# Editing an antibody Fv against a nucleotidyl transferase domain

The starting design is an antibody Fv, a paired VH and VL, with no reliably predicted position on its target, a polymerase nucleotidyl transferase domain-containing protein.

Target sequence: MDQSKVEKAVREYREGLEKLFGDQLVGVTLYGSFARGEGREDSDIDVLCVLRGPFDYGEAVRRSSELTASLSLAYDVVLSRVFVSEADLKTRNLPFFMNVRREGVPA

Starting design: VH: DVQLQQSGAELVRPGASVKLSCKASGYDFLFHFTHWVKQTPVHGLEWIGAIFPFSDKTAYSQKFKGKATKTADKSSSTAYMELRSLTSEDSAVYYCTIRSSERYSLVYWGQGTLVTVSS VL: DIVMTQSPKSMSMSVGERVTLSCKASENVGRFRSWYQQKPEQSPKLLIYGASNRATGVPDRFTGSGSATDFTLTLSSVQAEDLADYYCGQSKGIRSTFGAGTKLELK

The predicted pose of the binder on its target:
Amino acid sequence: MDQSKVEKAVREYREGLEKLFGDQLVGVTLYGSFARGEGREDSDIDVLCVLRGPFDYGEAVRRSSELTASLSLAYDVVLSRVFVSEADLKTRNLPFFMNVRREGVPA
Amino acid sequence: DVQLQQSGAELVRPGASVKLSCKASGYDFLFHFTHWVKQTPVHGLEWIGAIFPFSDKTAYSQKFKGKATKTADKSSSTAYMELRSLTSEDSAVYYCTIRSSERYSLVYWGQGTLVTVSS
Amino acid sequence: DIVMTQSPKSMSMSVGERVTLSCKASENVGRFRSWYQQKPEQSPKLLIYGASNRATGVPDRFTGSGSATDFTLTLSSVQAEDLADYYCGQSKGIRSTFGAGTKLELK
Repeated sequence: MDQSKVEKAVREYREGLEKLFGDQLVGVTLYGSFARGEGREDSDIDVLCVLRGPFDYGEAVRRSSELTASLSLAYDVVLSRVFVSEADLKTRNLPFFMNVRREGVPA
Repeated sequence: DVQLQQSGAELVRPGASVKLSCKASGYDFLFHFTHWVKQTPVHGLEWIGAIFPFSDKTAYSQKFKGKATKTADKSSSTAYMELRSLTSEDSAVYYCTIRSSERYSLVYWGQGTLVTVSS
Repeated sequence: DIVMTQSPKSMSMSVGERVTLSCKASENVGRFRSWYQQKPEQSPKLLIYGASNRATGVPDRFTGSGSATDFTLTLSSVQAEDLADYYCGQSKGIRSTFGAGTKLELK
């Protein structure tokens, strides 16, 4: 079942991110169409990775790229991830952060 | 600008092998899948497979398992595809190509490499 | 793999005629369906993406329509420069697949 496949992919992704970032990882959140329940037919799987403290965005992307590619290949989906700081997620009033606070679903 | 520059045409004998190259520029080669596509008049465009250059992880279309092997050279930003045990059915144009996340499609294509297998 | 079944295999036309090409996907491909145009001695060129969006520079006479499993490319009035090979394709995940193509020729 496609929903079960997505759930497995996201679970394995979260577990992999926990190993990669350790205590720096605050949490992993689905957002976008999957968080809204609008179906997997029309989107990549959008994942928000929340990190504690300052980090280099490019390095976080590169550090996670093998995990992201491996799981995308294994499940034949496209995982799309964004990194944000916990502080920004709690405090910034840009449309993206407001939508995630309203609609995001913990993975 | 994204560019994919492929190696020149190959004329080879049946039973031989050939190694095709695809040199990438204008994007982060290591962290994007490089796809390979075969084209013949009979079958049109056929997806062969893809490689993730950072880790050399691959996927192959079932039809091309055992025929094609994909590798990548990280230092030169070059993807390779080796075709082995060539027959006349391997005569084709071979493309490398990259998916655009904005268009959900294979958008950036190399110029193609003609392989002719001649007895 | 997702199988793309494209018809017709070839079609002979006069300039000004209306053309419809068909593609059927073996499973739901959502909006990840595309049409490519290829002229002699050239690489494939993206024509339609995301089901119905025209790529940059593609004339209004090209229209993508249909469903996620049965979709079409329509040329409202064929011009001489439109004589080419056309392919449907999907890139829902990492594994991309194509229809076998349609050759559009002058009558």

All structures and binding outcomes here are computed, and none has been checked by experiment. Residues are numbered sequentially along each chain, and antibody residues are marked VH or VL. Each round edits the parent, the best design so far.

## Round 1: VL arginine 95 to tyrosine

Problem: VL Arg95 sits in CDR-L3, with no contacts we can trust. Is tyrosine a gain-of-affinity substitution?

Solution: No, predicted affinity falls. Neither version docks convincingly, so contacts cannot explain the difference. The parent stays.

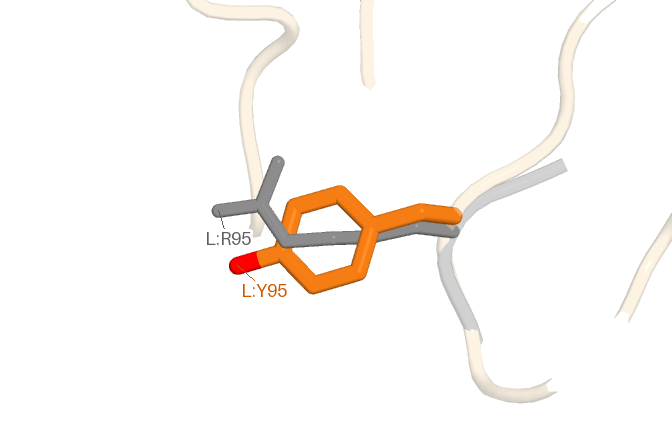
VL arginine 95 to tyrosine, with the old binder overlaid on the new pose, the old side chain gray and the new orange; target residues, otherwise blue, are too distant to appear. The close-ups each come from a single predicted structure, whose polar contacts are dashed; the text counts only contacts that most of the models share.

## Round 2: VH phenylalanine 52 to histidine

Problem: VH Phe52 lies in CDR-H2, its partners unknown. What is the expected binding outcome of histidine?

Solution: Probably improved binding, and this becomes the parent. A credible pose appears, with VH His52 against Ser65 and Ala69 on the target's helical surface, hydrogen bonding to Ser65. A smaller, more polar ring may suit that spot.

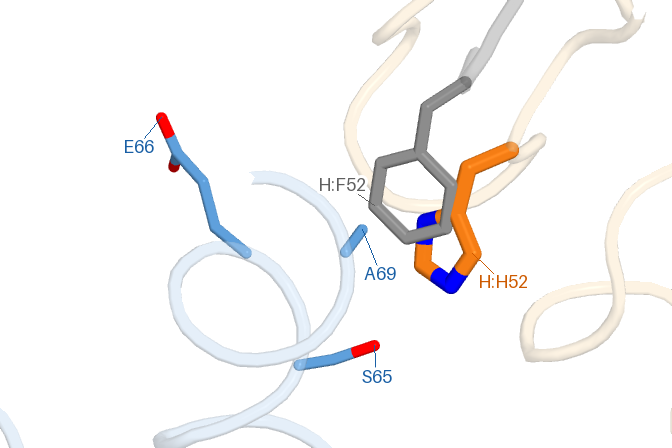
VH phenylalanine 52 to histidine, beside target Ser65, Glu66 and Ala69.

## Round 3: VH phenylalanine 33 to leucine, VL isoleucine 94 to leucine

Problem: VH Phe33 (CDR-H1) covers target Ala69 and Leu73. VL Ile94 (CDR-L3) touches target Ser72 and Leu73, and its backbone hydrogen bonds to Asp76. What verdict do two leucines earn?

Solution: Strongly unfavourable; predicted binding drops and the parent stays. The pose becomes uncertain. Shape may matter as well as hydrophobicity around target Leu73, though neither edit is tested alone.

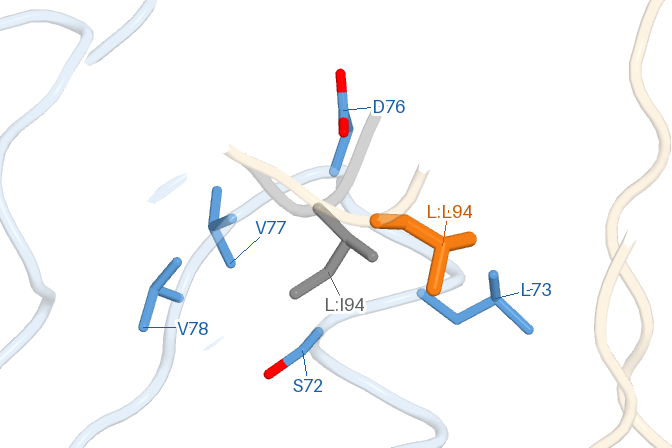
VL isoleucine 94 to leucine, near target Ser72, Leu73 and Asp76.

## Round 4: VH histidine 52 to asparagine

Problem: VH His52 touches target Ala69 and hydrogen bonds to Ser65. Does binding get worse or better with asparagine?

Solution: Much worse, the prediction says, and no dependable pose remains. Asparagine can hydrogen bond too, which suggests that the ring's packing matters. Histidine stays.

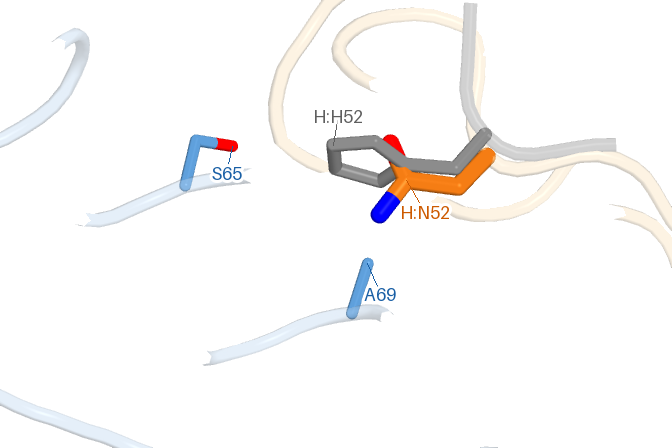
VH histidine 52 to asparagine, overlaid on the parent's pose by target Ser65 and Ala69.

## Round 5: VH phenylalanine 54 to leucine

Problem: VH Phe54 (CDR-H2) rests against target Arg62 and Ser65. Where does the leucine variant land relative to the parent?

Solution: Far below it in predicted binding, and without a clear placement. A flat aromatic face probably lies against arginine better than a branched chain does. The edit is dropped.

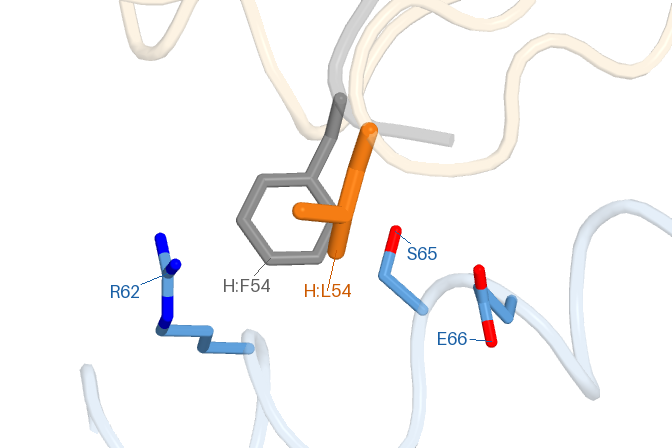
VH phenylalanine 54 to leucine, with target Arg62, Ser65 and Glu66.

## Round 6: VH threonine 58 to proline

Problem: VH Thr58 (CDR-H2) only grazes target Leu73. Does proline raise affinity?

Solution: No, modelled affinity falls sharply, and threonine stays. The docking becomes unreliable. So slight a contact hardly explains this, but proline restricts the backbone and removes its amide hydrogen, which could distort CDR-H2.

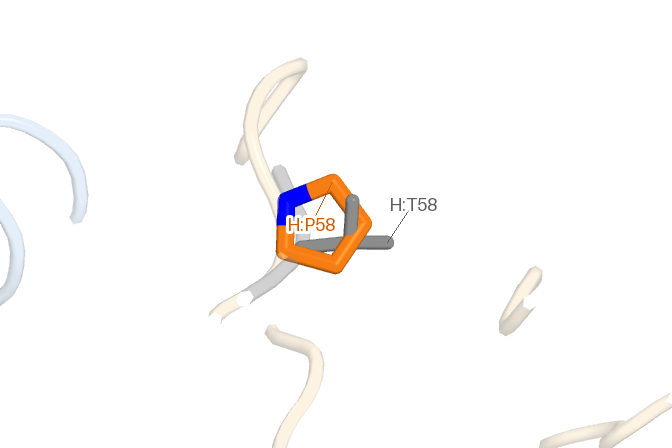
VH threonine 58 to proline, with no target residue near enough to draw.

## Round 7: VH histidine 52 to lysine, VL phenylalanine 32 to serine

Problem: VH His52 meets target Ser65 and Ala69, while VL Phe32 (CDR-L1) leans on target loop residues Asp42 and Ser43. What outcome should we expect from lysine and serine?

Solution: Greatly diminished binding is predicted, so the parent stays. No convincing pose emerges. Each edit removes a ring from the interface, and either could be responsible.

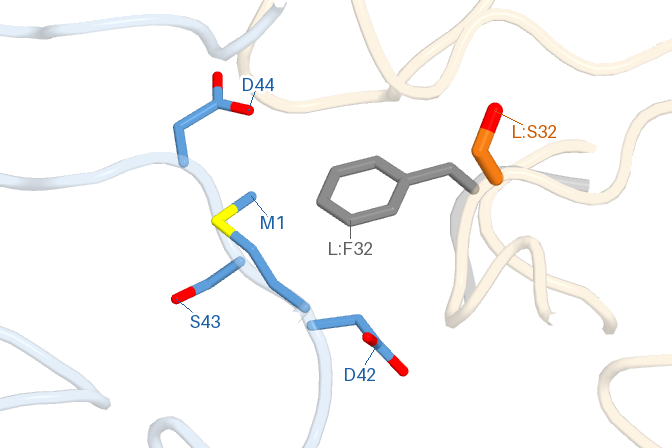
VL phenylalanine 32 to serine, overlaid on the parent's pose by target Met1, Asp42, Ser43 and Asp44.

## Round 8: VH serine 55 to asparagine

Problem: VH Ser55 (CDR-H2) sits against target Glu66. What is the verdict on asparagine?

Solution: Very unfavourable; computed binding goes down, and the pose is in doubt. There may be room for only a small side chain this close to the helix. Serine stays.

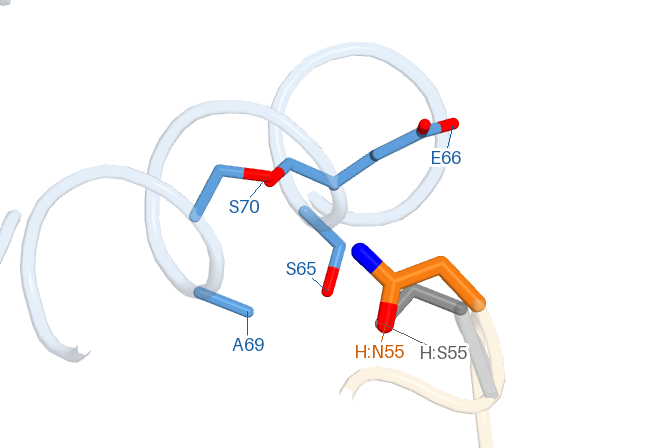
VH serine 55 to asparagine, overlaid on the parent's pose by target Ser65, Glu66, Ala69 and Ser70.

## Round 9: VH serine 55 to histidine, VH lysine 57 to arginine

Problem: Both CDR-H2 residues touch target Glu66, and VH Lys57 forms a salt bridge with it. Is binding better or worse with histidine and arginine?

Solution: Far worse, by prediction, with no settled pose, so both edits are dropped. Arginine keeps the charge, making crowding at VH position 55 a plausible cause, but the pair cannot be separated.

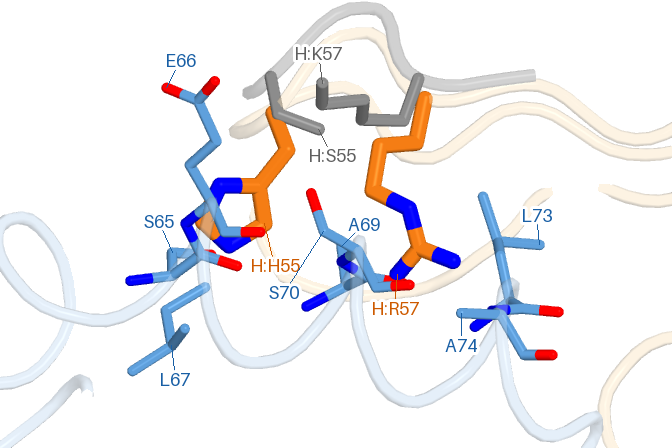
VH serine 55 to histidine and lysine 57 to arginine, overlaid on the parent's pose near target Glu66, Ala69 and Ser70.

## Round 10: VH histidine 52 to phenylalanine, VH arginine 99 to phenylalanine

Problem: VH His52 contacts target Ser65 and Ala69. VH Arg99 (CDR-H3) reaches the target's strands, forming a salt bridge with Asp44 and touching Val78. Where does this variant land?

Solution: Far below the parent in modelled binding, so it is discarded. Its placement is unclear. Phenylalanine cannot form the salt bridge, although losing the histidine might alone account for the fall.

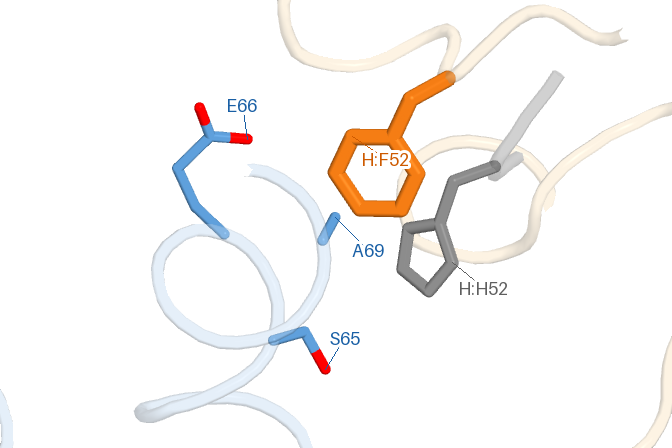
VH histidine 52 to phenylalanine, with target Ser65, Glu66 and Ala69.

## Round 11: VH threonine 58 to phenylalanine, VL arginine 31 to threonine

Problem: VH Thr58 brushes target Leu73, and VL Arg31 (CDR-L1) makes a backbone hydrogen bond to target Asp42. Does this pair of edits gain affinity?

Solution: No, predicted affinity decreases, and the parent stays. The pose is no longer trustworthy. Added bulk in VH or lost positive charge beside an acidic target loop could each contribute.

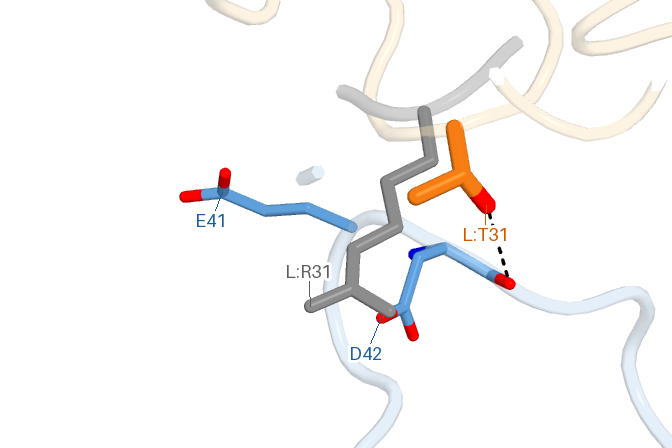
VL arginine 31 to threonine, beside target Glu41 and Asp42.

## Round 12: VH phenylalanine 31 to tyrosine

Problem: VH Phe31 (CDR-H1) lies across target Val61, Arg62 and Ser65. What is the expected outcome with tyrosine?

Solution: Probably improved binding, making this the parent. VH Tyr31 keeps the same partners, while VL Asn28 gains a hydrogen bond to target Glu41. The hydroxyl may suit these partly polar surroundings, but the local contacts show no clear cause.

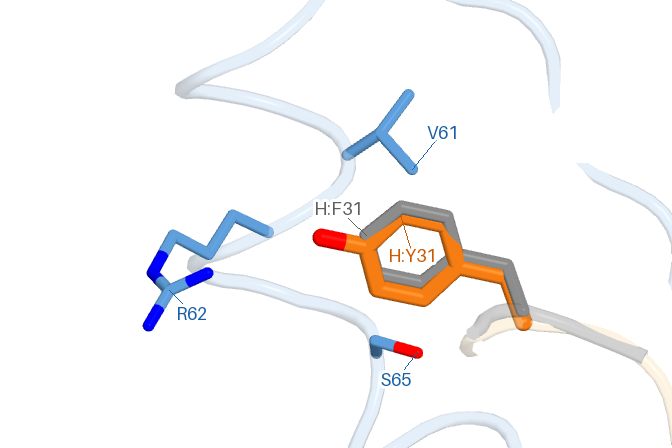
VH phenylalanine 31 to tyrosine, against target Val61, Arg62 and Ser65.

## Round 13: VH threonine 58 to serine, VL phenylalanine 32 to tyrosine

Problem: VH Thr58 skims target Leu73, and VL Phe32 now rests on target Ser43. What verdict do serine and tyrosine get?

Solution: Favourable; predicted binding goes up, and both carry forward. VH Ser58 still hardly meets the target. VL Tyr32 contacts target Asp42 and Asp44 and hydrogen bonds to the backbone of Ser43 and Asp44. The VL Gly93 backbone also bonds to target Ser43.

Hydrogen bonds from VH His52 to target Ser65 and from VL Asn28 to target Glu41 disappear, as does VL Arg31's packing against target Asp42. The tyrosine hydroxyl looks useful, but neither edit is isolated.

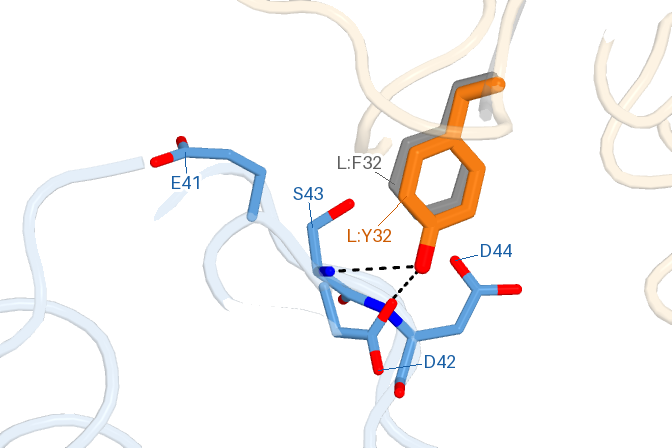
VL phenylalanine 32 to tyrosine, with target Glu41, Asp42, Ser43 and Asp44.

## Round 14: VL arginine 95 to phenylalanine

Problem: VL Arg95 touches target Asp76 and hydrogen bonds to it through the backbone. Does phenylalanine make binding worse or better?

Solution: Worse, according to the prediction, so arginine stays. VL Phe95 keeps both contacts, leaving the loss unexplained by them. A positive charge may be preferable near the aspartate, consistent with the earlier tyrosine result.

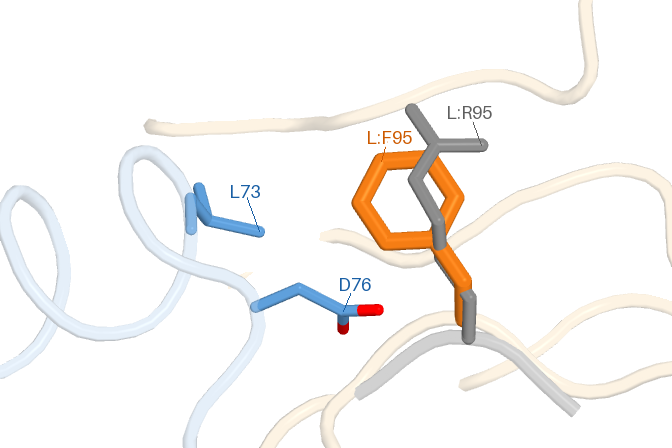
VL arginine 95 to phenylalanine, near target Leu73 and Asp76.

## Round 15: VL valine 29 to leucine

Problem: VL Val29 (CDR-L1) makes no lasting contact with the target. Where does leucine land relative to the parent?

Solution: Above it in predicted binding, and the edit is kept. VL Leu29 has no steady partner on the target either, but VL Tyr32 gains a hydrogen bond to target Asp44. The backbone bond to target Ser43 passes from VL Gly93 to VL Lys92. Leucine may adjust the loops from behind.

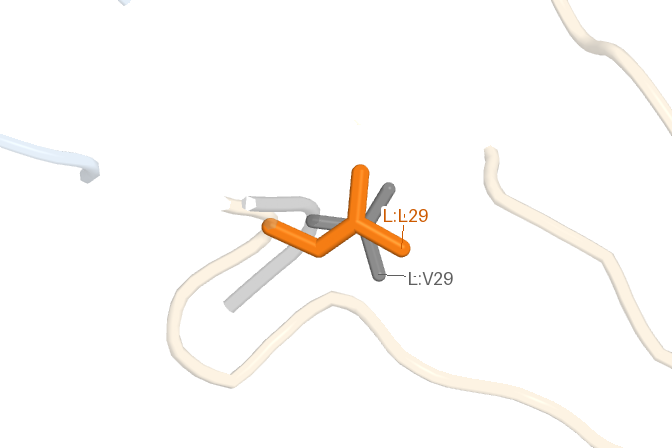
VL valine 29 to leucine, with no target residue close enough to show.

## Round 16: VH histidine 52 to phenylalanine

Problem: VH His52 still nestles against target Ser65 and Ala69, now without its hydrogen bond. Does restoring phenylalanine gain affinity?

Solution: No, computed affinity drops steeply, and confidence in the pose goes with it. Histidine stays. Its advantage probably lies in ring size and polarity more than in one hydrogen bond.

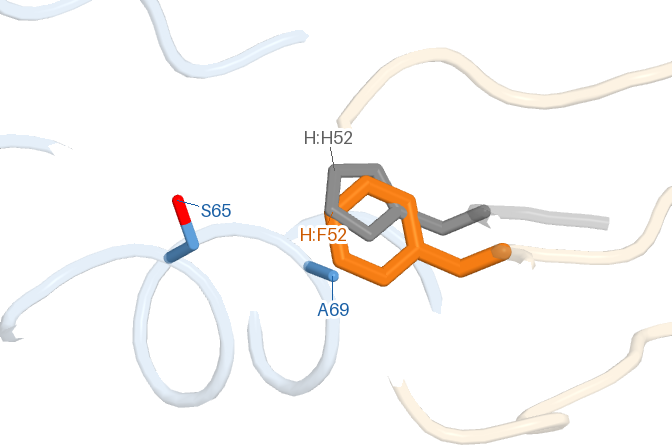
VH histidine 52 to phenylalanine, beside target Ser65 and Ala69.

## Round 17: VH serine 101 to glutamate

Problem: VH Ser101 (CDR-H3) makes glancing contact with target Asp44. What outcome is expected from glutamate?

Solution: Much weaker binding is predicted, and serine stays. VH Glu101 remains at the fringe of target Asp44. VH Tyr104 now touches that aspartate and VH His52 regains its bond to target Ser65, while VL Arg31 loses a hydrogen bond to target Ser33. Repulsion from the acidic patch plausibly outweighs the added contacts.

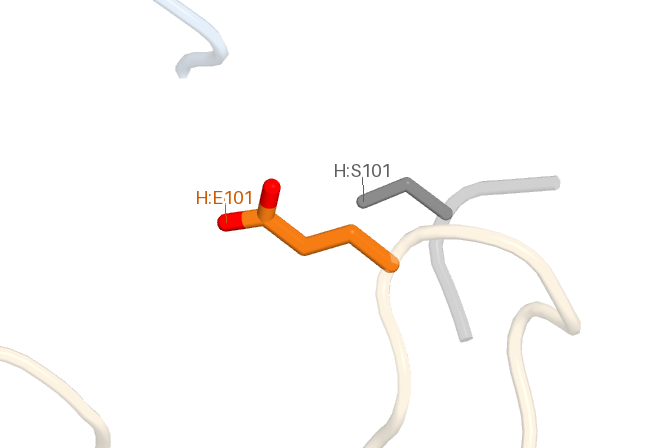
VH serine 101 to glutamate, with no target residue within drawing range.

## Round 18: VH phenylalanine 54 to leucine

Problem: In this parent, VH Phe54 still lies against target Arg62 and Ser65. What is the verdict on leucine here?

Solution: Strongly unfavourable; predicted binding falls and the pose is unresolved, so the parent stays. The same result in two backgrounds suggests a need for the aromatic ring.

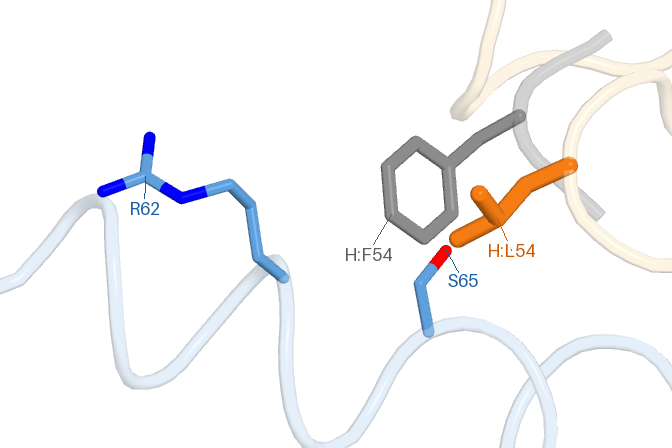
VH phenylalanine 54 to leucine, beside target Arg62 and Ser65.

## What this target wants from a binder

The best design comes from round 15 and carries the new residues VH Tyr31, His52 and Ser58 and VL Leu29 and Tyr32. Its predicted binding is far better than the starting design's, with moderate confidence in the interface.

Final design: VH: DVQLQQSGAELVRPGASVKLSCKASGYDFLYHFTHWVKQTPVHGLEWIGAIHPFSDKSAYSQKFKGKATKTADKSSSTAYMELRSLTSEDSAVYYCTIRSSERYSLVYWGQGTLVTVSS VL: DIVMTQSPKSMSMSVGERVTLSCKASENLGRYRSWYQQKPEQSPKLLIYGASNRATGVPDRFTGSGSATDFTLTLSSVQAEDLADYYCGQSKGIRSTFGAGTKLELK

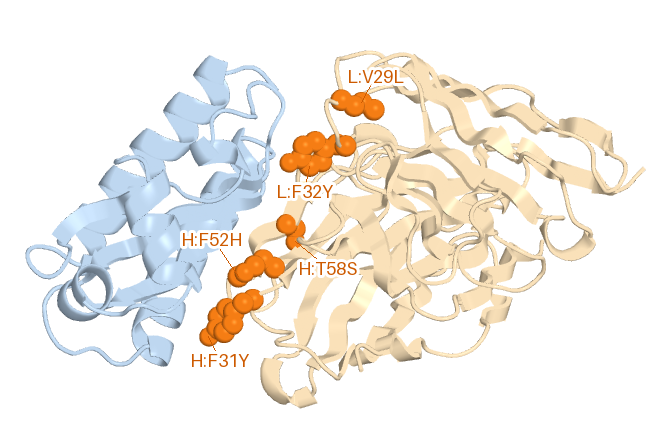
The whole final complex, with the target pale blue, the binder pale orange and side chains that differ from the start as orange spheres.

Along the target's helical surface, the predictions favour rings: VH Tyr31 and Phe54 around target Ser65, and a compact, polar VH His52 against target Ser65 and Ala69. Hydrophobic VH Phe33 and VL Ile94 cover target Leu73, while small VH Ser55 and positive VH Lys57 meet target Glu66.

At the acidic loops and strand, they favour positive charges and hydrogen bond donors. VH Arg99 pairs with target Asp44, VL Arg31 pairs with target Asp42, and VL Arg95 sits by target Asp76. VL Tyr32 bonds to target Ser43 and Asp44, perhaps helped by VL Leu29, and the VL Lys92 backbone also holds target Ser43.

The predictions argue against replacing VH His52, removing the ring at VH 54, enlarging VH 55, or placing proline at VH 58, an acid at VH 101 or an aromatic at VL 95.